Target, a response regulator receiver protein from Desulfovibrionaceae: MPRFLVVDDSSSARRFLQGILTPLGECDMAASGMEAVLSVARAMEDGWRYDAIFMDIMMPEVDGLTACRKIREMEAAAGLDFCDISRIVVISCLSDSGHVLDAQFESGADVYLTKPVEVGAVQEVLRNLGLSGEQLIGMDGEEF

Starting nanobody: EVQLVESGGGLVQAGGSLRLSCVASGIGARLYSVAWYRQPPGNERDWVATIVGSITVYADSVKGRFTVSRDNAKNTLYLQMNSLEPEDTATYYCWDHDRDIWGQGTLVTVSS

Predicted structure:
Amino acid sequence: MPRFLVVDDSSSARRFLQGILTPLGECDMAASGMEAVLSVARAMEDGWRYDAIFMDIMMPEVDGLTACRKIREMEAAAGLDFCDISRIVVISCLSDSGHVLDAQFESGADVYLTKPVEVGAVQEVLRNLGLSGEQLIGMDGEEF
Amino acid sequence: EVQLVESGGGLVQAGGSLRLSCVASGIGARLYSVAWYRQPPGNERDWVATIVGSITVYADSVKGRFTVSRDNAKNTLYLQMNSLEPEDTATYYCWDHDRDIWGQGTLVTVSS
């Protein structure tokens, strides 16, 4: 059963994604980049990982790109390889398009979504990551 | 009830080192998910470093210079600060995430 983390300082944004994700798996919430880092660190210490993290960029103090980079640093320090790290989906406004490309390269995020976030776009990302629950045909041999 | 007490602050020259301690006391006191923060004079509190179990994470401004560690037998969190700079001048606090409690702080002053 997949485990998700939704990171956004807006409670309505968190609830929107929760509504999409809860039918598919367990969904934890973080209201800030620091809470996201703490949640991931606790999961790693407890011997598990989030399958996907949905990370808003624009948050005060620790922004989403900084949080992504810290998460990747923790995973690298623990010796985790590609098969064991969390998938990170960064969510951003269109006005950030040039910065988003640089940020994906620098932050280590896997996927980029633009606001406004639509149910269909989230579902497609989940399917492509193998987390949609409709992936039975691909379960045995899919890389992702 | 659980209390956190920081110690080890003081005046140090730029390039110097200090080691801060944060001791947890009280019934059921155990440091698991704990962080160091600092508040420079006249500024907001900034995150410095976190330890959760064996996992450590550092702010970019201190990475490579500061090291956090924990002694479970003593319920003590340490912050080893090396290569100190005047910009490191602040009151340093430890924070227990699980209990949402803070220590009283210890002042570090780095002179040029």
């Amino acid at each position: 059963m997949p485990r998700f983390l939704v990171v956004d300082d807006s409670s309505s944004a968190r609830r929107f994604l929760q509504g999409i994700l809860t039918p598919l798996g367990e969904c934890d919430m973080a209201a800030s980049g620091m809470e996201a880092v703490l949640s991931v660190a606790r999961a790693m210490e407890d011997g598990w990982r989030y399958d996907a993290i949905f990370m808003d960029i624009m948050m005060p103090e620790v922004d989403g790109l900084t949080a992504c980079r810290k998460i990747r640093e923790m995973e690298a320090a623990a010796g985790l390889d590609f098969c064991d790290i969390s998938r990170i989906v960064v969510i951003s406004c269109l006005s950030d398009s040039g910065h988003v490309l640089d940020a994906q390269f620098e932050s280590g995020a896997d996927v980029y979504l633009t606001k406004p976030v639509e149910v269909g776009a989230v579902q497609e990302v989940l399917r492509n990551l193998g987390l949609s629950g409709e992936q039975l045909i691909g379960m045995d041999g899919e890389e992702f | 009830e659980v209390q956190l007490v920081e110690s080890g602050g003081g005046l140090v020259q730029a390039g110097g080192s200090l080691r801060l301690s944060c001791v947890a006391s009280g019934i059921g006191a155990r440091l698991y998910s704990v962080a160091w923060y600092r508040q420079p004079p006249g500024n907001e509190r900034d995150w410095v470093a976190t330890i959760v179990g064996s996992i450590t994470v550092y702010a970019d401004s201190v990475k490579g210079r500061f090291t956090v560690s924990r002694d479970n037998a003593k319920n003590t969190l340490y912050l080893q600060m090396n290569s100190l700079e005047p910009e490191d001048t602040a009151t340093y606090y430890c924070w227990d995430h699980d209990r949402d409690i803070w220590g009283q702080g210890t002042l570090v002053t780095v002179s040029s």

The site is a largely helical surface where the target's Met34, Leu38, Ala41, Met44 and Met74 lie among charged residues, including Arg42, Glu45, Asp46, Lys70 and Glu73. All three nanobody CDRs and part of the framework contact it. Numbering is sequential along each chain, not an antibody scheme. Structures and binding changes alike come from computation, not experiment.

## Round 1

What does Y32R+H97N do? In CDR1, Tyr32 rests on target Arg42 and hydrogen-bonds to Asp46; in CDR3, His97 touches target Leu38.

Prediction: A loss against the starting design, which remains the running best. No reliable pose emerges, so contacts cannot explain the result.

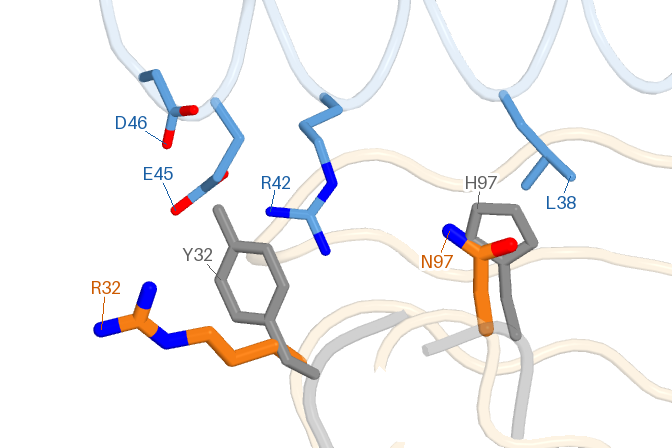
Y32R+H97N near target Leu38, Arg42, Glu45 and Asp46, with old side chains gray, new ones orange and target residues blue. Each close-up shows one of several predicted models, with close polar atoms joined by dashes; a bond that most other predictions lack is treated as absent in the text.

## Round 2

How does S33N+V52L fare? CDR1's Ser33 grazes target Leu38 and Arg42, while CDR2's Val52 sits against Ala41 and Arg42.

Prediction: It scores far below the running best, without a dependable pose. Either larger side chain might crowd the helix.

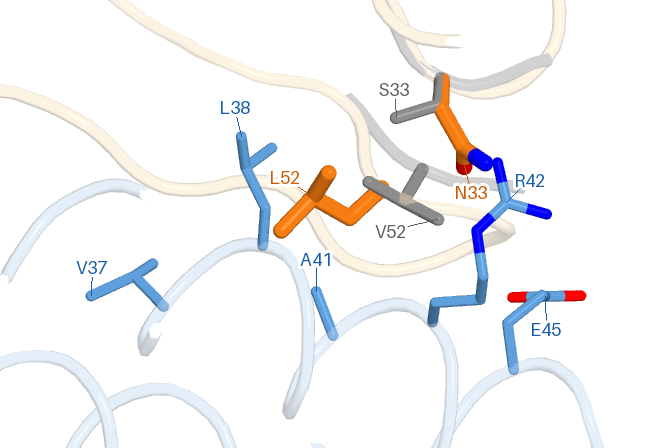
S33N+V52L, overlaid on the earlier design's pose, near target Leu38, Ala41 and Arg42.

## Round 3

What about S33G alone, removing the side chain that brushes target Leu38 and Arg42?

Prediction: It ranks worse, and its placement is uncertain. Glycine may leave CDR1 too flexible.

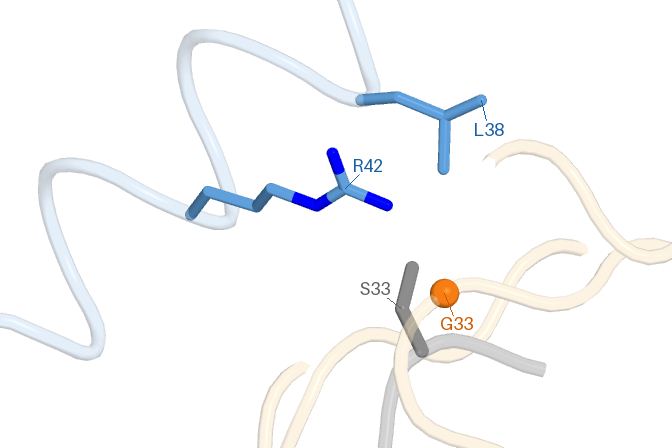
S33G beside target Leu38 and Arg42.

## Round 4

What follows from Y32R+T50V+H97N? Tyr32 contacts target Arg42 and Asp46, His97 contacts Leu38, and CDR2's Thr50 only skims Met34 and Leu38.

Prediction: A gain, and all three mutations enter the running best. Val50 packs against target Met34 and Leu38, Asn97 still touches Leu38, and Arg32 forms a salt bridge with Asp46 despite the like-charged Arg42 nearby. Only T50V separates this from round 1, so it makes the difference here, probably because a methyl suits the hydrophobic patch better than a hydroxyl.

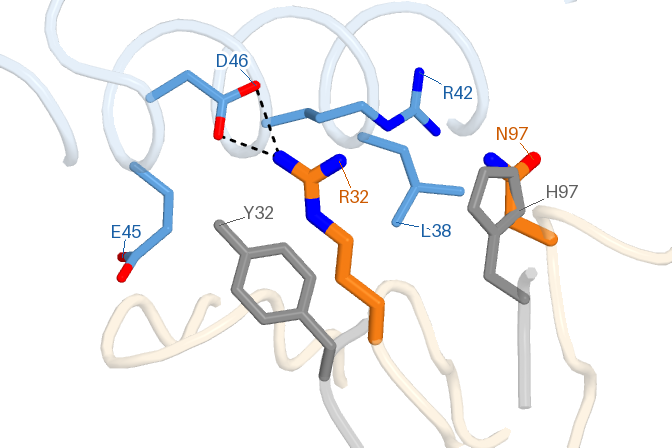
Y32R and H97N near target Leu38, Arg42, Glu45 and Asp46.

## Round 5

How does CDR2 respond to S54I+I55R+Y58E? Ser54 hydrogen-bonds to target Glu45, Ile55 nestles among Ala41, Met44, Glu45 and Met74, and Tyr58's backbone bonds to Lys70.

Prediction: A large loss, with no trustworthy pose. Putting a charge into Ile55's mostly nonpolar niche is one plausible cause.

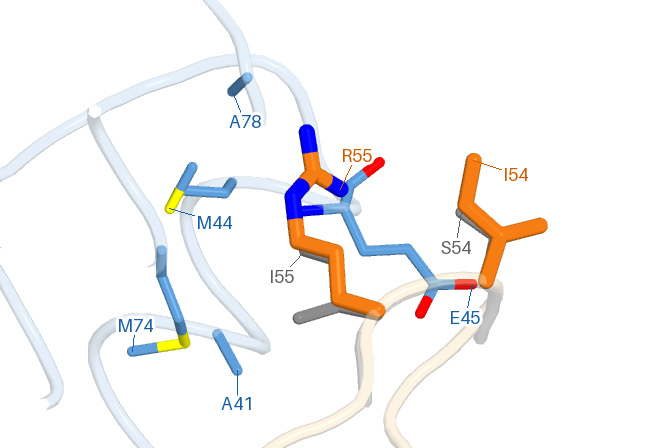
S54I and I55R near target Ala41, Met44, Glu45 and Met74.

## Round 6

And G53K+S54T+Y58L? In CDR2, Gly53 scarcely reaches target Glu45, Ser54 hydrogen-bonds to it, and Tyr58's backbone bonds to Lys70.

Prediction: The variant scores below the running best. Thr54 and Leu58 preserve those bonds, Lys53 leans on target Glu45, and Ile55 adds a backbone bond to it. These contacts do not account for the loss.

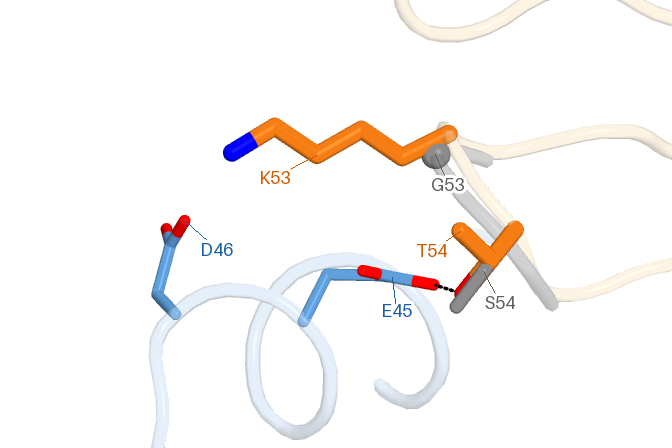
G53K and S54T beside target Glu45 and Asp46.

## Round 7

What is the effect of G53P+Y58L+D98N? Gly53 lies at the edge of target Glu45, Tyr58's backbone bonds to Lys70, and CDR3's Asp98 forms a salt bridge with Arg42.

Prediction: It ranks far worse and has no reliable placement. Proline could distort CDR2, and asparagine gives up the charge pairing, but neither is tested alone.

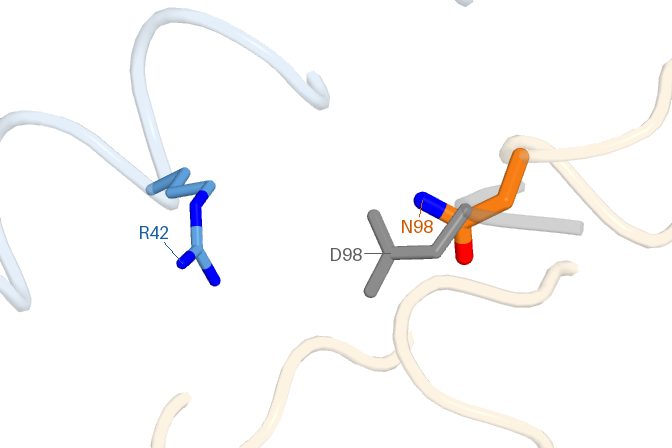
D98N beside target Arg42.

## Round 8

Where does V52D+S54D+Y58V land? Val52 packs against target Ala41 and Arg42, Ser54 bonds to Glu45, and Tyr58's backbone bonds to Lys70.

Prediction: Far below the running best, with the pose unresolved. Asp52 would bury a charge against target Ala41, and Asp54 may repel Glu45.

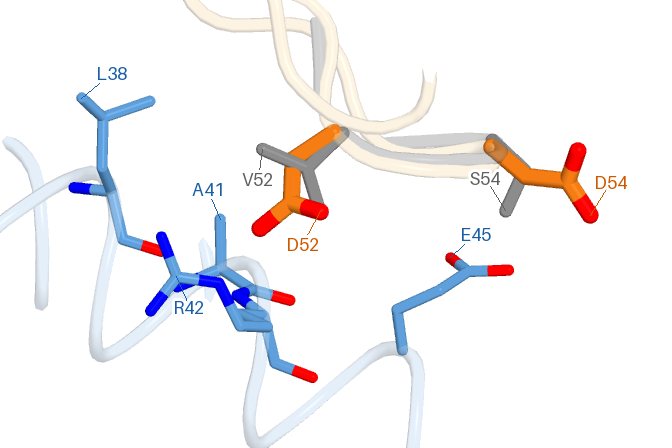
V52D and S54D, overlaid on the earlier design's pose, near target Ala41, Arg42 and Glu45.

## Round 9

What happens with S33Y+V50A? Ser33 lightly touches target Leu38 and Arg42, and Val50 covers Met34 and Leu38.

Prediction: The pair is predicted to impair binding greatly, leaving no dependable pose. Alanine probably underfills the hydrophobic patch, while tyrosine may be too bulky.

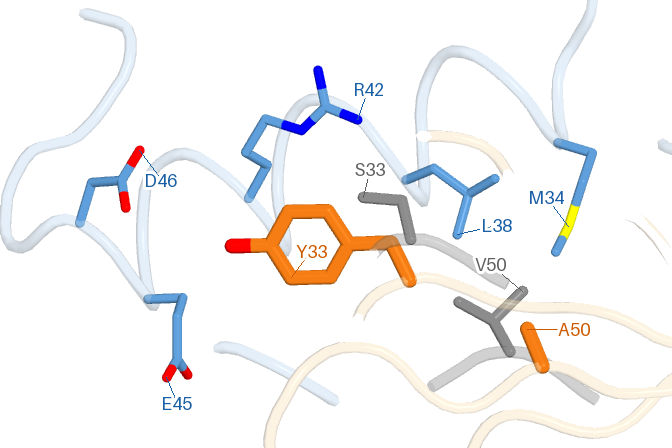
S33Y+V50A near target Met34, Leu38 and Arg42.

## Round 10

How does I55V+V57Q+W95V compare? Ile55 contacts target Ala41, Met44, Glu45 and Met74; CDR2's Val57 contacts Val37, Lys70 and Met74; CDR3's Trp95 rests on Leu38.

Prediction: It ranks worse. Gln57 adds hydrogen bonds to target Glu73 and the Lys70 backbone. However, Val55 no longer reaches Met44 or Glu45, Val95 makes no lasting contact, and framework Trp47 leaves Lys70. The lost packing seems to outweigh the new bonds.

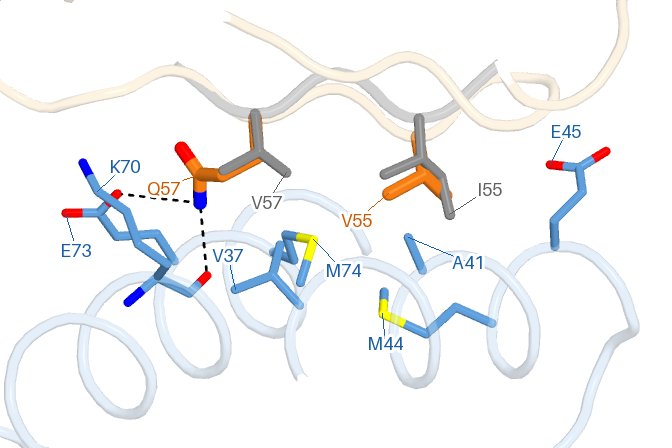
I55V and V57Q near target Val37, Ala41, Met44, Lys70, Glu73 and Met74.

## Round 11

What comes of V50T+V57T+N97H? Val50 lies on target Met34 and Leu38, Val57 on Val37, Lys70 and Met74, and Asn97 on Leu38.

Prediction: A large loss, and no convincing pose. Both threonines keep valine's shape but bring hydroxyls to nonpolar surfaces, a likely penalty that agrees with round 4.

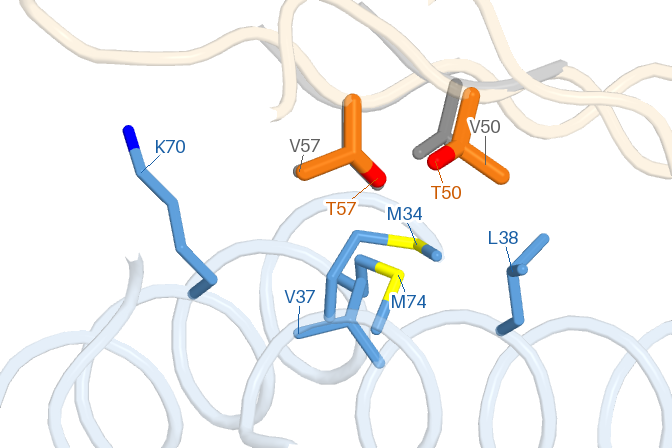
V50T and V57T near target Met34, Val37, Leu38, Lys70 and Met74.

## Round 12

What does S33T do, adding a methyl where Ser33 grazes target Leu38 and Arg42?

Prediction: It is predicted to improve binding and joins the running best. Thr33 packs against target Arg42, and the nanobody's Asn97 gains a hydrogen bond to that arginine. The methyl probably fills a small gap.

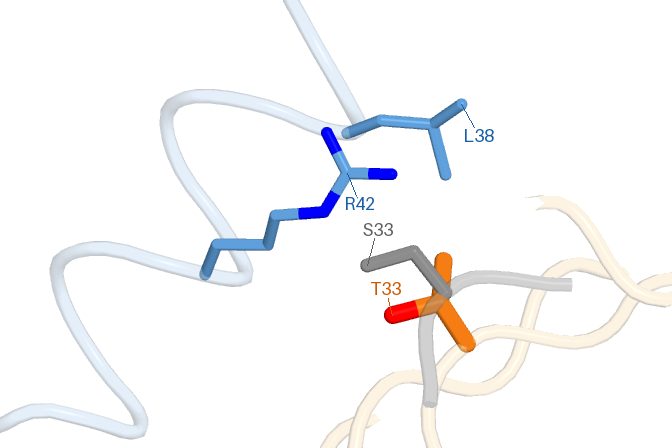
S33T beside target Leu38 and Arg42.

## Round 13

How about V34L+S54W? CDR1's Val34 has no lasting target contact, while Ser54 bonds to target Glu45 through backbone and side chain.

Prediction: It scores above the running best, and both mutations are kept. Trp54 trades those bonds for packing on target Ala78. Arg32 now packs on target Arg42, bonds to its backbone and adds a salt bridge with Glu45, perhaps because that glutamate is freed. Leu34 stays off the target, though it could act indirectly.

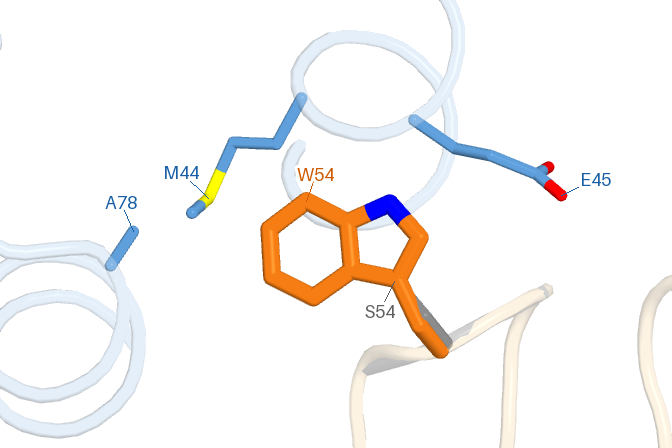
S54W near target Met44, Glu45 and Ala78.

## Round 14

What results from R32Y+V57T+N97H? Arg32 engages target Arg42, Glu45 and Asp46; Val57 touches Val37, Lys70 and Met74; Asn97 touches Leu38 and bonds to Arg42.

Prediction: It ranks far worse. Tyr32 merely rests on target Glu45, Thr57 retains only Met74, and His97 bonds to Glu35 instead of Arg42. Trp54 gains a backbone bond to Glu45, apparently too little to offset the lost salt bridges and packing.

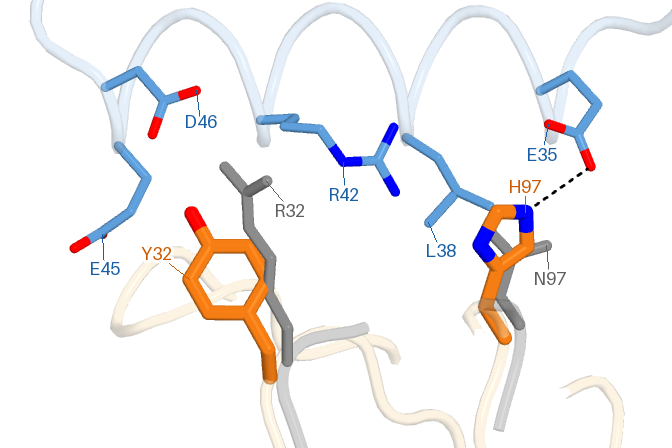
R32Y and N97H near target Glu35, Leu38, Arg42, Glu45 and Asp46.

## Round 15

How does R32S+Y58E+N97W perform? Arg32 pairs with target Glu45 and Asp46, Tyr58's backbone bonds to Lys70, and Asn97 contacts Leu38 and Arg42.

Prediction: A large loss. Ser32 hardly reaches target Glu45, Glu58 keeps the backbone bond, and Trp97 spreads over Leu38, Ser39 and Arg42 without asparagine's hydrogen bond. Thr33, which touches Leu38 in the running best, loses that contact, and Ile55 leaves Glu45. Removing Arg32's salt bridges probably contributes.

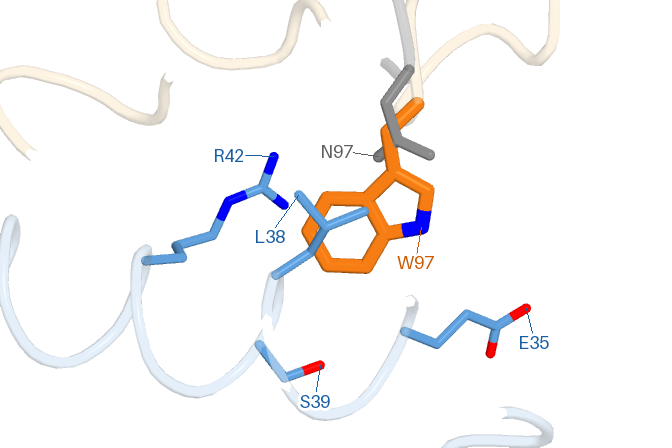
N97W near target Leu38, Ser39 and Arg42.

## Round 16

What about R32N+T33F+A59K? Arg32 holds target Arg42, Glu45 and Asp46, Thr33 touches Leu38, and CDR2's Ala59 brushes Lys70.

Prediction: It scores far below the running best and cannot be placed reliably. Asn32 lacks the charge, Phe33 may be oversized, and Lys59 could repel target Lys70.

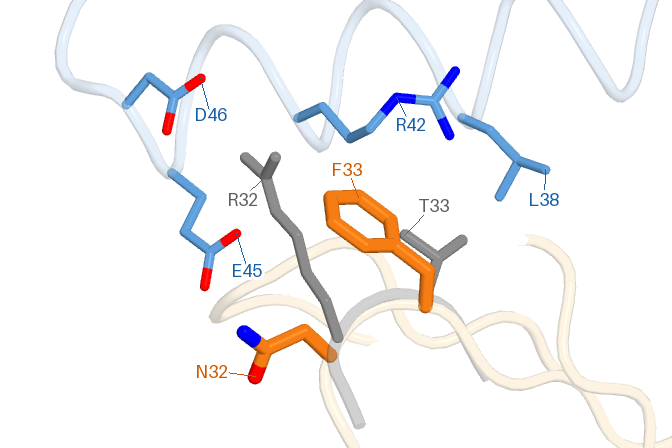
R32N and T33F, overlaid on the earlier design's pose, near target Leu38, Arg42, Glu45 and Asp46.

## Round 17

What does T33I+I55Y bring? Thr33 sits against target Leu38, and Ile55 among Ala41, Met44, Glu45 and Met74.

Prediction: The pair is predicted to impair binding greatly. Ile33 contacts target Arg42 and Glu45, while Tyr55 shifts to Glu73, Met74 and Ala77. Arg32 loses its hold on Arg42 and its salt bridge with Glu45. The extra bulk appears to disturb the fit.

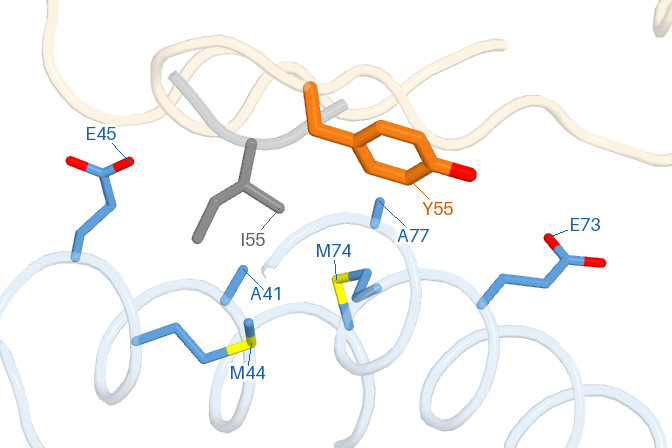
I55Y near target Ala41, Met44, Glu45, Glu73, Met74 and Ala77.

## What the target wants

The best design, from round 13, carries Y32R+S33T+V34L+T50V+S54W+H97N and ranks far better than the start, with a confidently modelled interface.

Final nanobody: EVQLVESGGGLVQAGGSLRLSCVASGIGARLRTLAWYRQPPGNERDWVAVIVGWITVYADSVKGRFTVSRDNAKNTLYLQMNSLEPEDTATYYCWDNDRDIWGQGTLVTVSS

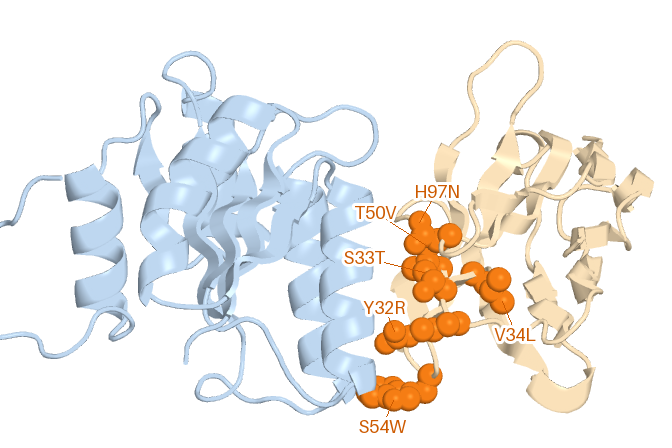
The final complex, with the target pale blue, the nanobody pale orange and side chains that differ from the start as orange spheres.

The predictions favor a snug hydrophobic core: nanobody Val50 and Trp47 on target Met34, Val52 on Ala41, Ile55 between Ala41, Met44 and Met74, and Val57 on Val37 and Met74. Trp54 extends this packing to target Ala78. Position 33 does best with a small threonine beside target Leu38.

Around that core, they favor complementary polar groups. Nanobody Arg32 pairs with target Glu45 and Asp46, though it arrives with a gain only alongside Val50. Asn97 bonds to target Arg42, and Tyr58's backbone to Lys70. Framework Asp60 and Lys63, never mutated, form salt bridges with target Arg69 and Lys70, and with Glu73, respectively.

The predictions disfavor polar or charged side chains at nanobody positions 50, 52, 55 and 57, resizing those residues, glycine or bulk at 33, and giving up Arg32 once its network forms. Most of these warnings come from combined mutations, so blame for any single one remains an inference.